# Designing a nanobody against a DUF192 protein

The target is a DUF192 domain-containing protein from Idiomarina tyrosinivorans.

Target sequence: MQGAQTLWPRATLMKQFSQRLIGLIGRQHLHADEAYWFPYCRAIHTFGMQQPLDLIAVDKGMQIVAVERFVLPNRSCRFRGAYGVIETLAGCYWPLEHWIGRVLTIEQGGSDESNSCRIDLCER

Starting nanobody, numbered sequentially along the chain: QVQLQESGGGLVQPGGSLRLSCAASGDIFSIDTIGWYRQSPGKQRELVATIDTDGNTAHVYSVKGRFTISRENAKNAWYLQMNSLKPEDTGVYYCHAYTRNKEHSWGQGTQVTVSS

Modelled complex:
């Protein structure tokens, strides 16, 4: 199933182990259309963050399994059973809590941007 | 169910100040987080600031140092103090409650216009 609705058009794949440990420390200017995709990740921290985050945990099938909103700086969160976590600016427009069980897809971006992707919601 | 009512919007010159108020009624003990959002013409509603039940606050980058969210402990009311206003701050400002049951409640919005 190909997603018809783009949720985050400016996403970044965080694939290296150091990126998964460090997260977005020090990043000061997140935009609402951005997200950071961390595969192989069940726990995150927000130490060193400048803005609050919404966190979306997914399983191996890329189904949404948990949503945590308004995660403040200097916190940590663990998502039991998660395959990975998406981080985005807090107050995400999408009604994510109603979409638990829905499937996301990751679409690779153009060749000019390293690790660029977009995150789509699969149609049912 | 939580009901929210905003007030305090208006027209102000660049560099001016406004204080928005949000009053809550109904199941107010279910509130986990109060937020202020704004919507500029042609854009999606975006977060401005949040405050939790312990008084911990967070502000988005574009308003840090200029806007302050706060809570009135003796009343079920929250405020957004907006200083050093800029034309790009123009929009409809909404109060928002996020409950422990992960439900969202919105006020009707109050217009803020920053123009000379």

All structures and outcomes here are computed, with each change judged from a predicted interface rather than measured.

## The CDR1 and CDR3 loops

What happens when the binder changes from D to R at position 32 and H to Q at position 104? D32, in CDR1, has no stable contact, while H104, in CDR3, hydrogen-bonds to the target's E97.

The pair is predicted to be beneficial and becomes the running best. R32 reaches the backbone of target R69 with a hydrogen bond, and Q104 keeps the bond to E97. The binder's Y37 also bonds to the backbone of target G91. Arginine's longer reach may help, though the two substitutions cannot be separated.

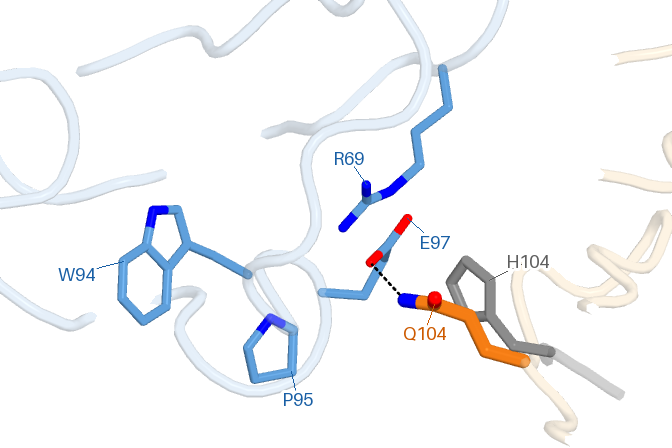
H to Q at position 104 near target R69, W94, P95 and E97, with the old side chain gray, the new one orange and the target's residues blue. Here and below, any dashes link polar atoms that lie close in one sampled model; only those that persist from model to model count as bonds in the text.

How does a variant fare with R to K at position 32, T to V at 33, N to I at 56 and Q to H at 104? The outgoing residues contact the target's R69 backbone, F70, L72 and E97, respectively.

It underperforms in silico and is set aside. V33 and I56 maintain the packing, but K32 only grazes target E68, and H104 only grazes R69 and E97. Losing the hydrogen bonds at both positions may outweigh new contacts elsewhere.

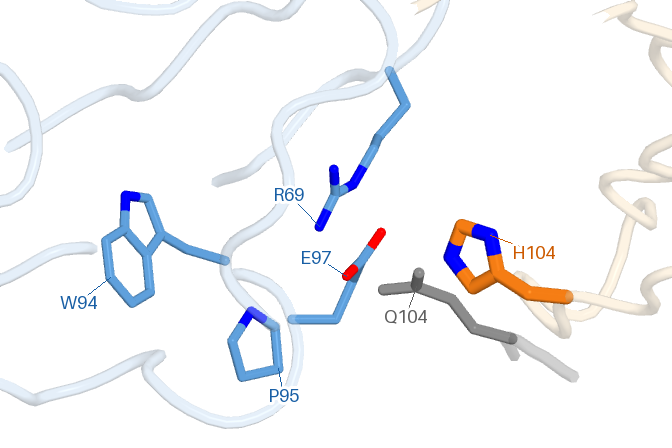
Q to H at position 104, with target R69, W94, P95 and E97.

What about T to H at position 50 with K to Y at position 102? T50, in CDR2, rests against target F70. K102, in CDR3, bonds to the target's V67 backbone and forms a salt bridge with its E68.

A large predicted loss follows, so neither is kept. H50 packs against target P52 and F70, while Y102 lies against E97 and makes a backbone hydrogen bond to the target's H98. Both of the lysine's polar contacts vanish, and removing a positive charge beside acidic residues is a plausible cost.

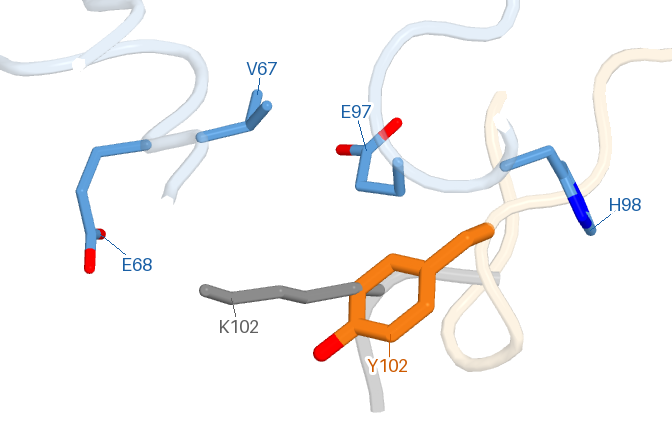
K to Y at position 102, with target V67, E68, E97 and H98.

## Around the target's F70 and E97

Does T to V at position 33 matter on its own? The binder's T33 sits against the ring of target F70.

This variant outperforms the running best in silico and replaces it. V33 touches the same ring. Valine has nearly threonine's shape, with a methyl in place of the hydroxyl, so it probably suits the nonpolar surface better. The earlier four-substitution variant evidently masked a useful change.

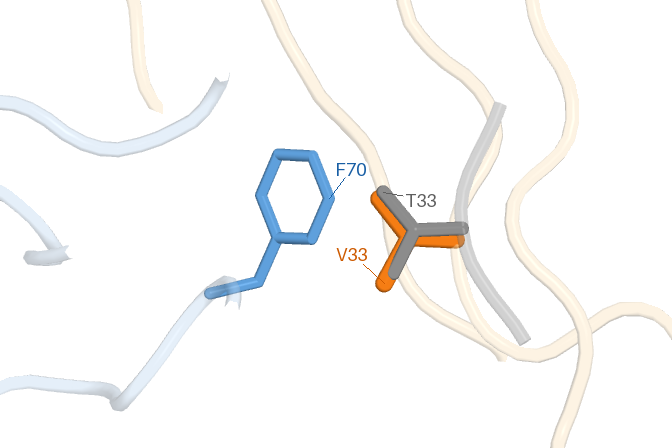
T to V at position 33, beside target F70.

What does Y to E at position 98 do? The binder's Y98, in CDR3, packs against target R69, F70 and E97, and hydrogen-bonds to E97.

The substitution is predicted to be strongly deleterious and is dropped. The variant cannot be placed reliably on the target, leaving no new contacts to read. Glutamate removes the aromatic ring and would bring a negative charge close to E97, either of which could be costly.

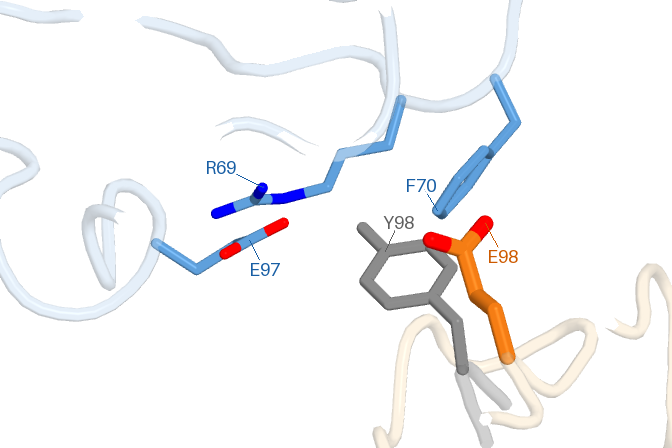
Y to E at position 98, with target R69, F70 and E97.

Next, what comes of T to N at position 50, N to S at 56, A to W at 58 and Y to H at 98? T50 packs against target F70, N56 brushes L72, A58 meets P52, and Y98 spans R69, F70 and E97.

The variant falls far behind in silico and is discarded. W58 covers target Q51 and P52, but N50 makes only glancing contact and S56 has no lasting partner. H98 still meets R69 and F70 without reaching E97, so its shorter side chain may account for part of the loss.

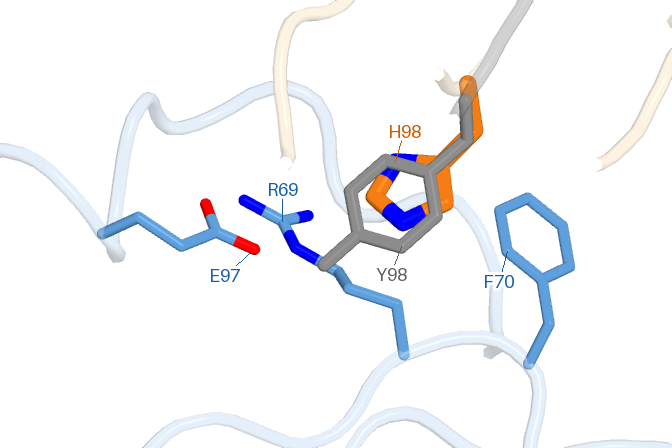
Y to H at position 98, with target R69, F70 and E97.

How do K to R at position 102 and Q to H at position 104 work together? K102 engages the target's V67 backbone, E68 and E97. In the running best, Q104 only skims target R69 and E97.

They bring a predicted loss and are not carried forward. H104 bonds to E97, but R102 merely packs against it, giving up the bonds to V67 and E68. Positive charge alone may be insufficient here, with lysine's compact tip perhaps fitting better.

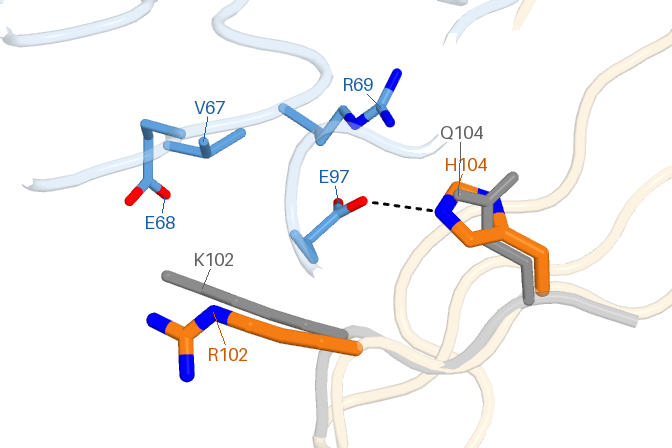
K to R at position 102 and Q to H at position 104, with target V67, E68, R69 and E97.

## CDR2 and its neighbors at the interface

What is the effect of I to M at position 34, I to V at 51, N to T at 56 and Q to H at 104? Neither isoleucine has a steady target contact. N56 lightly touches target L72, and Q104 lightly touches R69 and E97.

The result is a predicted gain, and all four enter the running best. T56 packs against target L72 and hydrogen-bonds to R75, while H104 packs against F70 and bonds to E97. M34 makes no stable contact, and V51 just brushes L72. The binder's unchanged D52 and D54 now form salt bridges with target R75, although its K102 loses the bridge to E68. A better-seated CDR2 is a likely explanation, but no single substitution can take the credit.

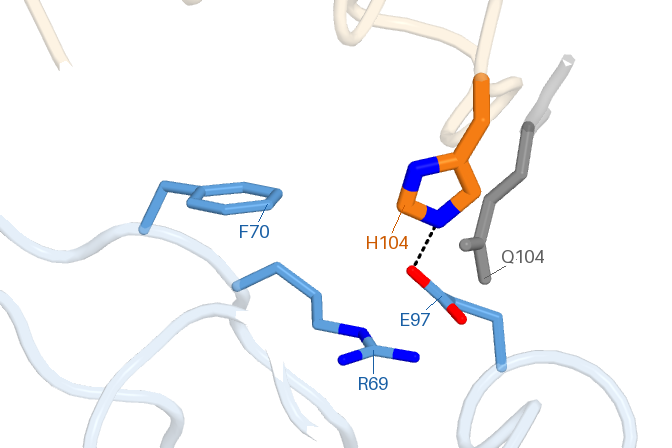
Q to H at position 104, with target R69, F70 and E97.

In this new setting, what does V to T at position 33 do? The binder's V33 still lies against target F70.

The reversal is predicted to be deleterious, so valine stays. T33 also meets F70, but the binder's H104 loses contact with that ring and its A58 with target P73. Tested alone in both directions, this position appears to prefer the nonpolar side chain.

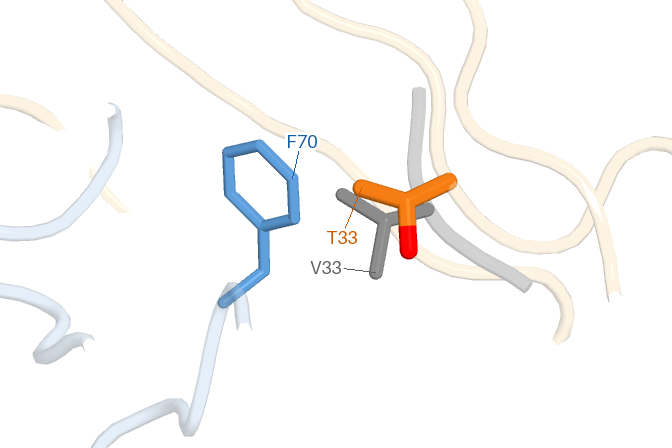
V to T at position 33, beside target F70.

What follows from T to N at position 56 and Y to F at position 98? T56 packs against target L72 and bonds to R75. Y98 touches target R69, F70 and E97, bonding to the last.

The predicted loss is large, and the running best stands. N56 only grazes L72 and R75. F98 retains R69 and F70 but, lacking the hydroxyl, loses E97. Two separate patches each give up a hydrogen bond, and both may contribute.

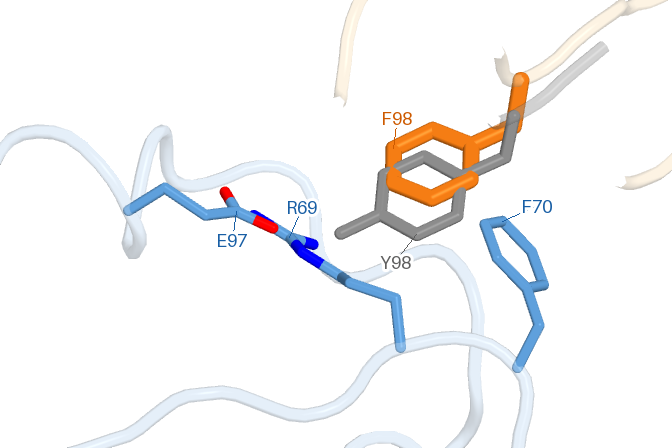
Y to F at position 98, with target R69, F70 and E97.

How does the binder respond to T to V at position 50, T to I at 57, A to W at 58 and Y to Q at 98? T50 skims target P52, F70 and L72, and T57 skims L72 and P73. A58 packs against P52 and P73, while Y98 holds R69, F70 and E97.

This variant underperforms by a wide margin in silico and is dropped. V50 keeps the light contacts, and I57 has none that persist. W58 packs against target Q51 and P52 and bonds to the Q50 backbone, but leaves P73. Q98 preserves the hydrogen bond to E97, so that bond does not guarantee a good outcome. The missing ring at 98 or the bulk at 58 could be responsible.

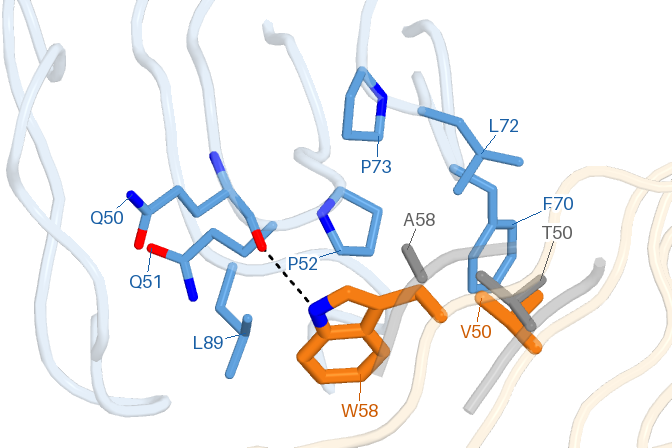
A to W at position 58 and T to V at position 50, with target Q50, Q51, P52, F70, L72, P73 and L89.

## Across the three loops

What if the substitutions are I to V at position 28, R to L at 32, V to I at 51 and Y to F at 98? I28 has no regular partner, R32 bonds to the target's R69 backbone, V51 brushes L72, and Y98 contacts R69, F70 and E97.

The combination is predicted to be strongly deleterious and is not kept. V28, L32 and I51 make no stable contacts, and F98 again misses E97. The binder's D52 also lets go of target L72 and R75. The loss of polar contacts in all three loops probably contributes.

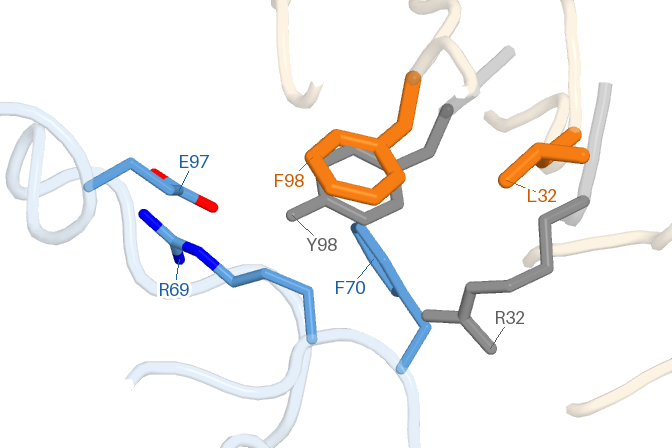
Y to F at position 98 and R to L at position 32, with target R69, F70 and E97.

And V to M at position 33, T to G at 50, H to I at 96 and Y to F at 98? All four original residues touch target F70, T50 only lightly, and Y98 also engages R69 and E97.

Here the computation gives a large loss, leaving the running best unchanged. No dependable binding arrangement emerges. Reshaping so much of the surface around F70 may spoil its fit, but the damage cannot be assigned to one position.

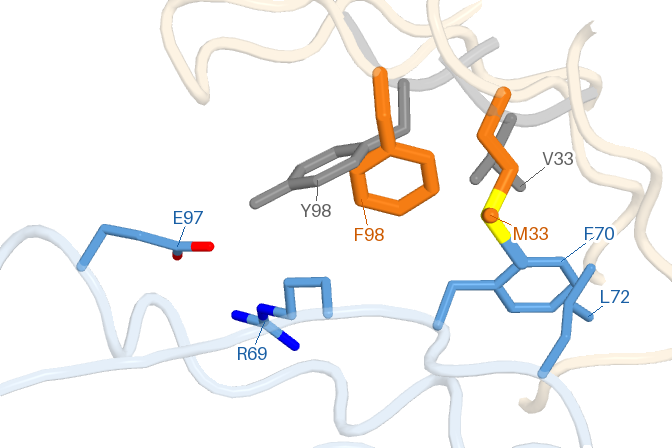
Y to F at position 98 and V to M at position 33, with target R69, F70, L72 and E97.

Where do A to L at position 58 and Y to R at position 98 lead? A58 sits against target P52 and P73, and Y98 against R69, F70 and E97.

The variant does far worse in silico and is set aside. Its position on the target is uncertain. Arginine might in principle pair with E97, but it lacks the aromatic ring and would lie near the positive R69. Leucine may also crowd the prolines.

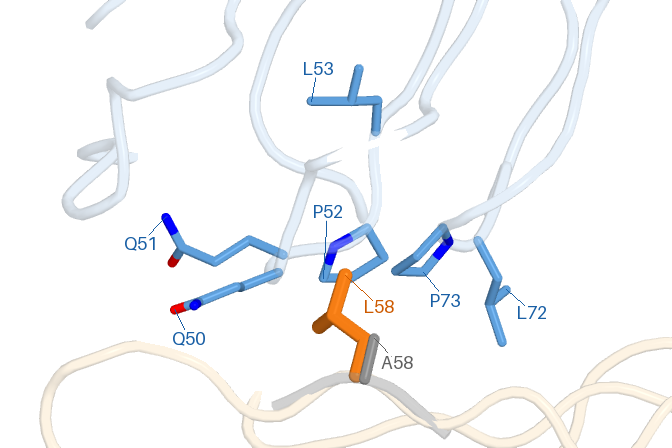
A to L at position 58, with the variant laid onto the earlier design's pose near target Q50, Q51, P52, L53, L72 and P73.

What changes with D to G at position 54 and H to N at position 104? D54 forms a salt bridge with target R75. H104 packs against target F70 and bonds to E97.

The pair is predicted to be deleterious and is left behind. N104 keeps the bond to E97 but loses F70. G54 has no stable contact, and the binder's D52 and T56 also lose their bonds to R75. This suggests that the CDR2 contacts support one another, though the change at 104 may share the blame.

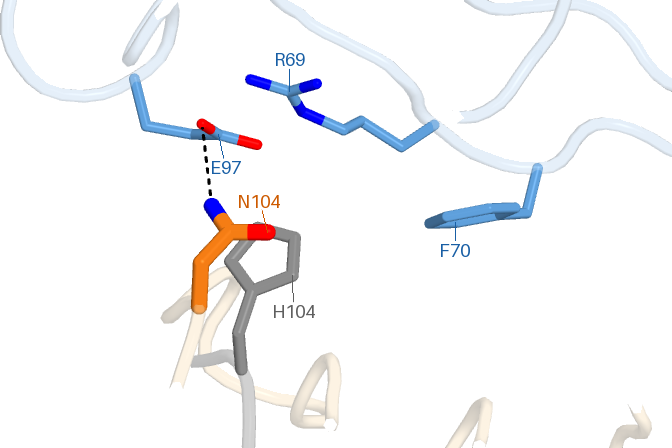
H to N at position 104, with target R69, F70 and E97.

What do R to L at position 32 and Y to F at position 98 do as a pair? R32 bonds to the target's R69 backbone, while Y98 packs against R69, F70 and E97 and bonds to E97.

They produce a large predicted loss and are not adopted. The complex cannot be modelled with confidence. Neither new side chain can form a hydrogen bond, which may explain why this pair does so poorly even without the earlier substitutions at 28 and 51.

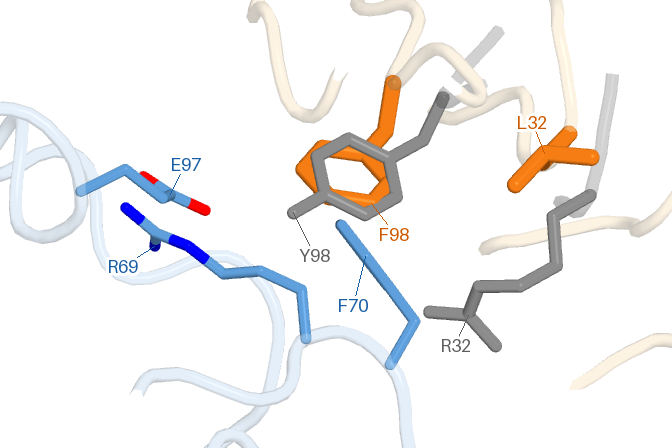
Y to F at position 98 and R to L at position 32, with target R69, F70 and E97.

How does a variant with T to K at position 56, H to G at 96, Y to L at 98 and H to N at 104 compare? T56 contacts target L72 and R75. H96, Y98 and H104 all pack against target F70, the latter two bond to E97, and Y98 also touches R69.

It underperforms heavily in silico and is discarded. Again, no trustworthy placement is found. Three rings disappear from around F70 and a positive charge would arrive beside R75, giving several possible causes.

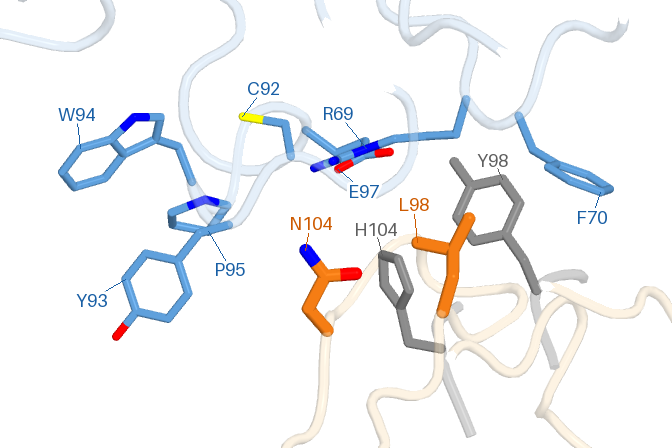
Y to L at position 98 and H to N at position 104, with target R69, F70, C92, Y93, W94, P95 and E97.

## The whole interface

The best design overall differs from the start by R32, V33, M34, V51 and T56, with position 104 back at its original histidine. It far outperforms the starting nanobody in silico, and its predicted interface is confident.

Final sequence: QVQLQESGGGLVQPGGSLRLSCAASGDIFSIRVMGWYRQSPGKQRELVATVDTDGTTAHVYSVKGRFTISRENAKNAWYLQMNSLKPEDTGVYYCHAYTRNKEHSWGQGTQVTVSS

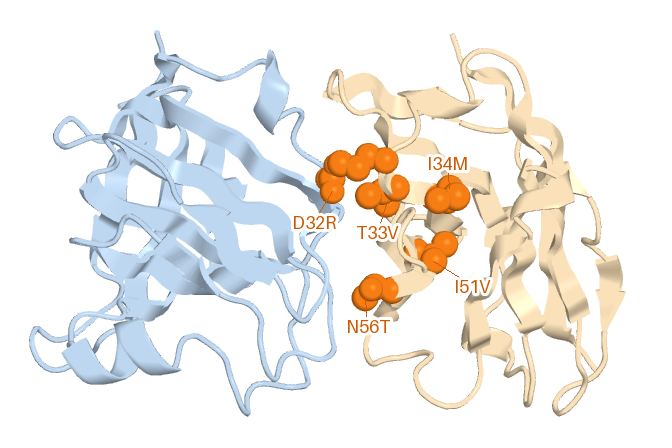
The whole final complex, with the target pale blue, the binder pale orange and side chains that differ from the start shown as orange spheres.

The predictions favor a binder that surrounds target F70 with nonpolar and aromatic surfaces, supplied here by V33, Y37, L47, H96, Y98 and H104. Valine over threonine at 33 is the best-isolated preference. Tyrosine at 98 offers both a ring and a hydrogen bond to target E97. Every variant replacing it suffers a large predicted loss, although only glutamate is tested alone.

Around this center, the favored design has polar partners for the target: R32 for the R69 backbone, K102 for the V67 backbone, and H104 for E97, though the preference at 104 is never isolated. In CDR2, acidic D52 and D54 and the hydroxyl of T56 engage target R75, while small A58 fits against P52 and P73. Binder framework residues extend the interface, including Q44 on target Y93, V60 on L89, Y61 on H29 and K64 on Q50.

Above all, the predictions argue against replacing Y98. More tentatively, because these substitutions come in groups, they disfavor bulk at 58, replacing R32 or K102, and removing the side chains that hold the target's R75.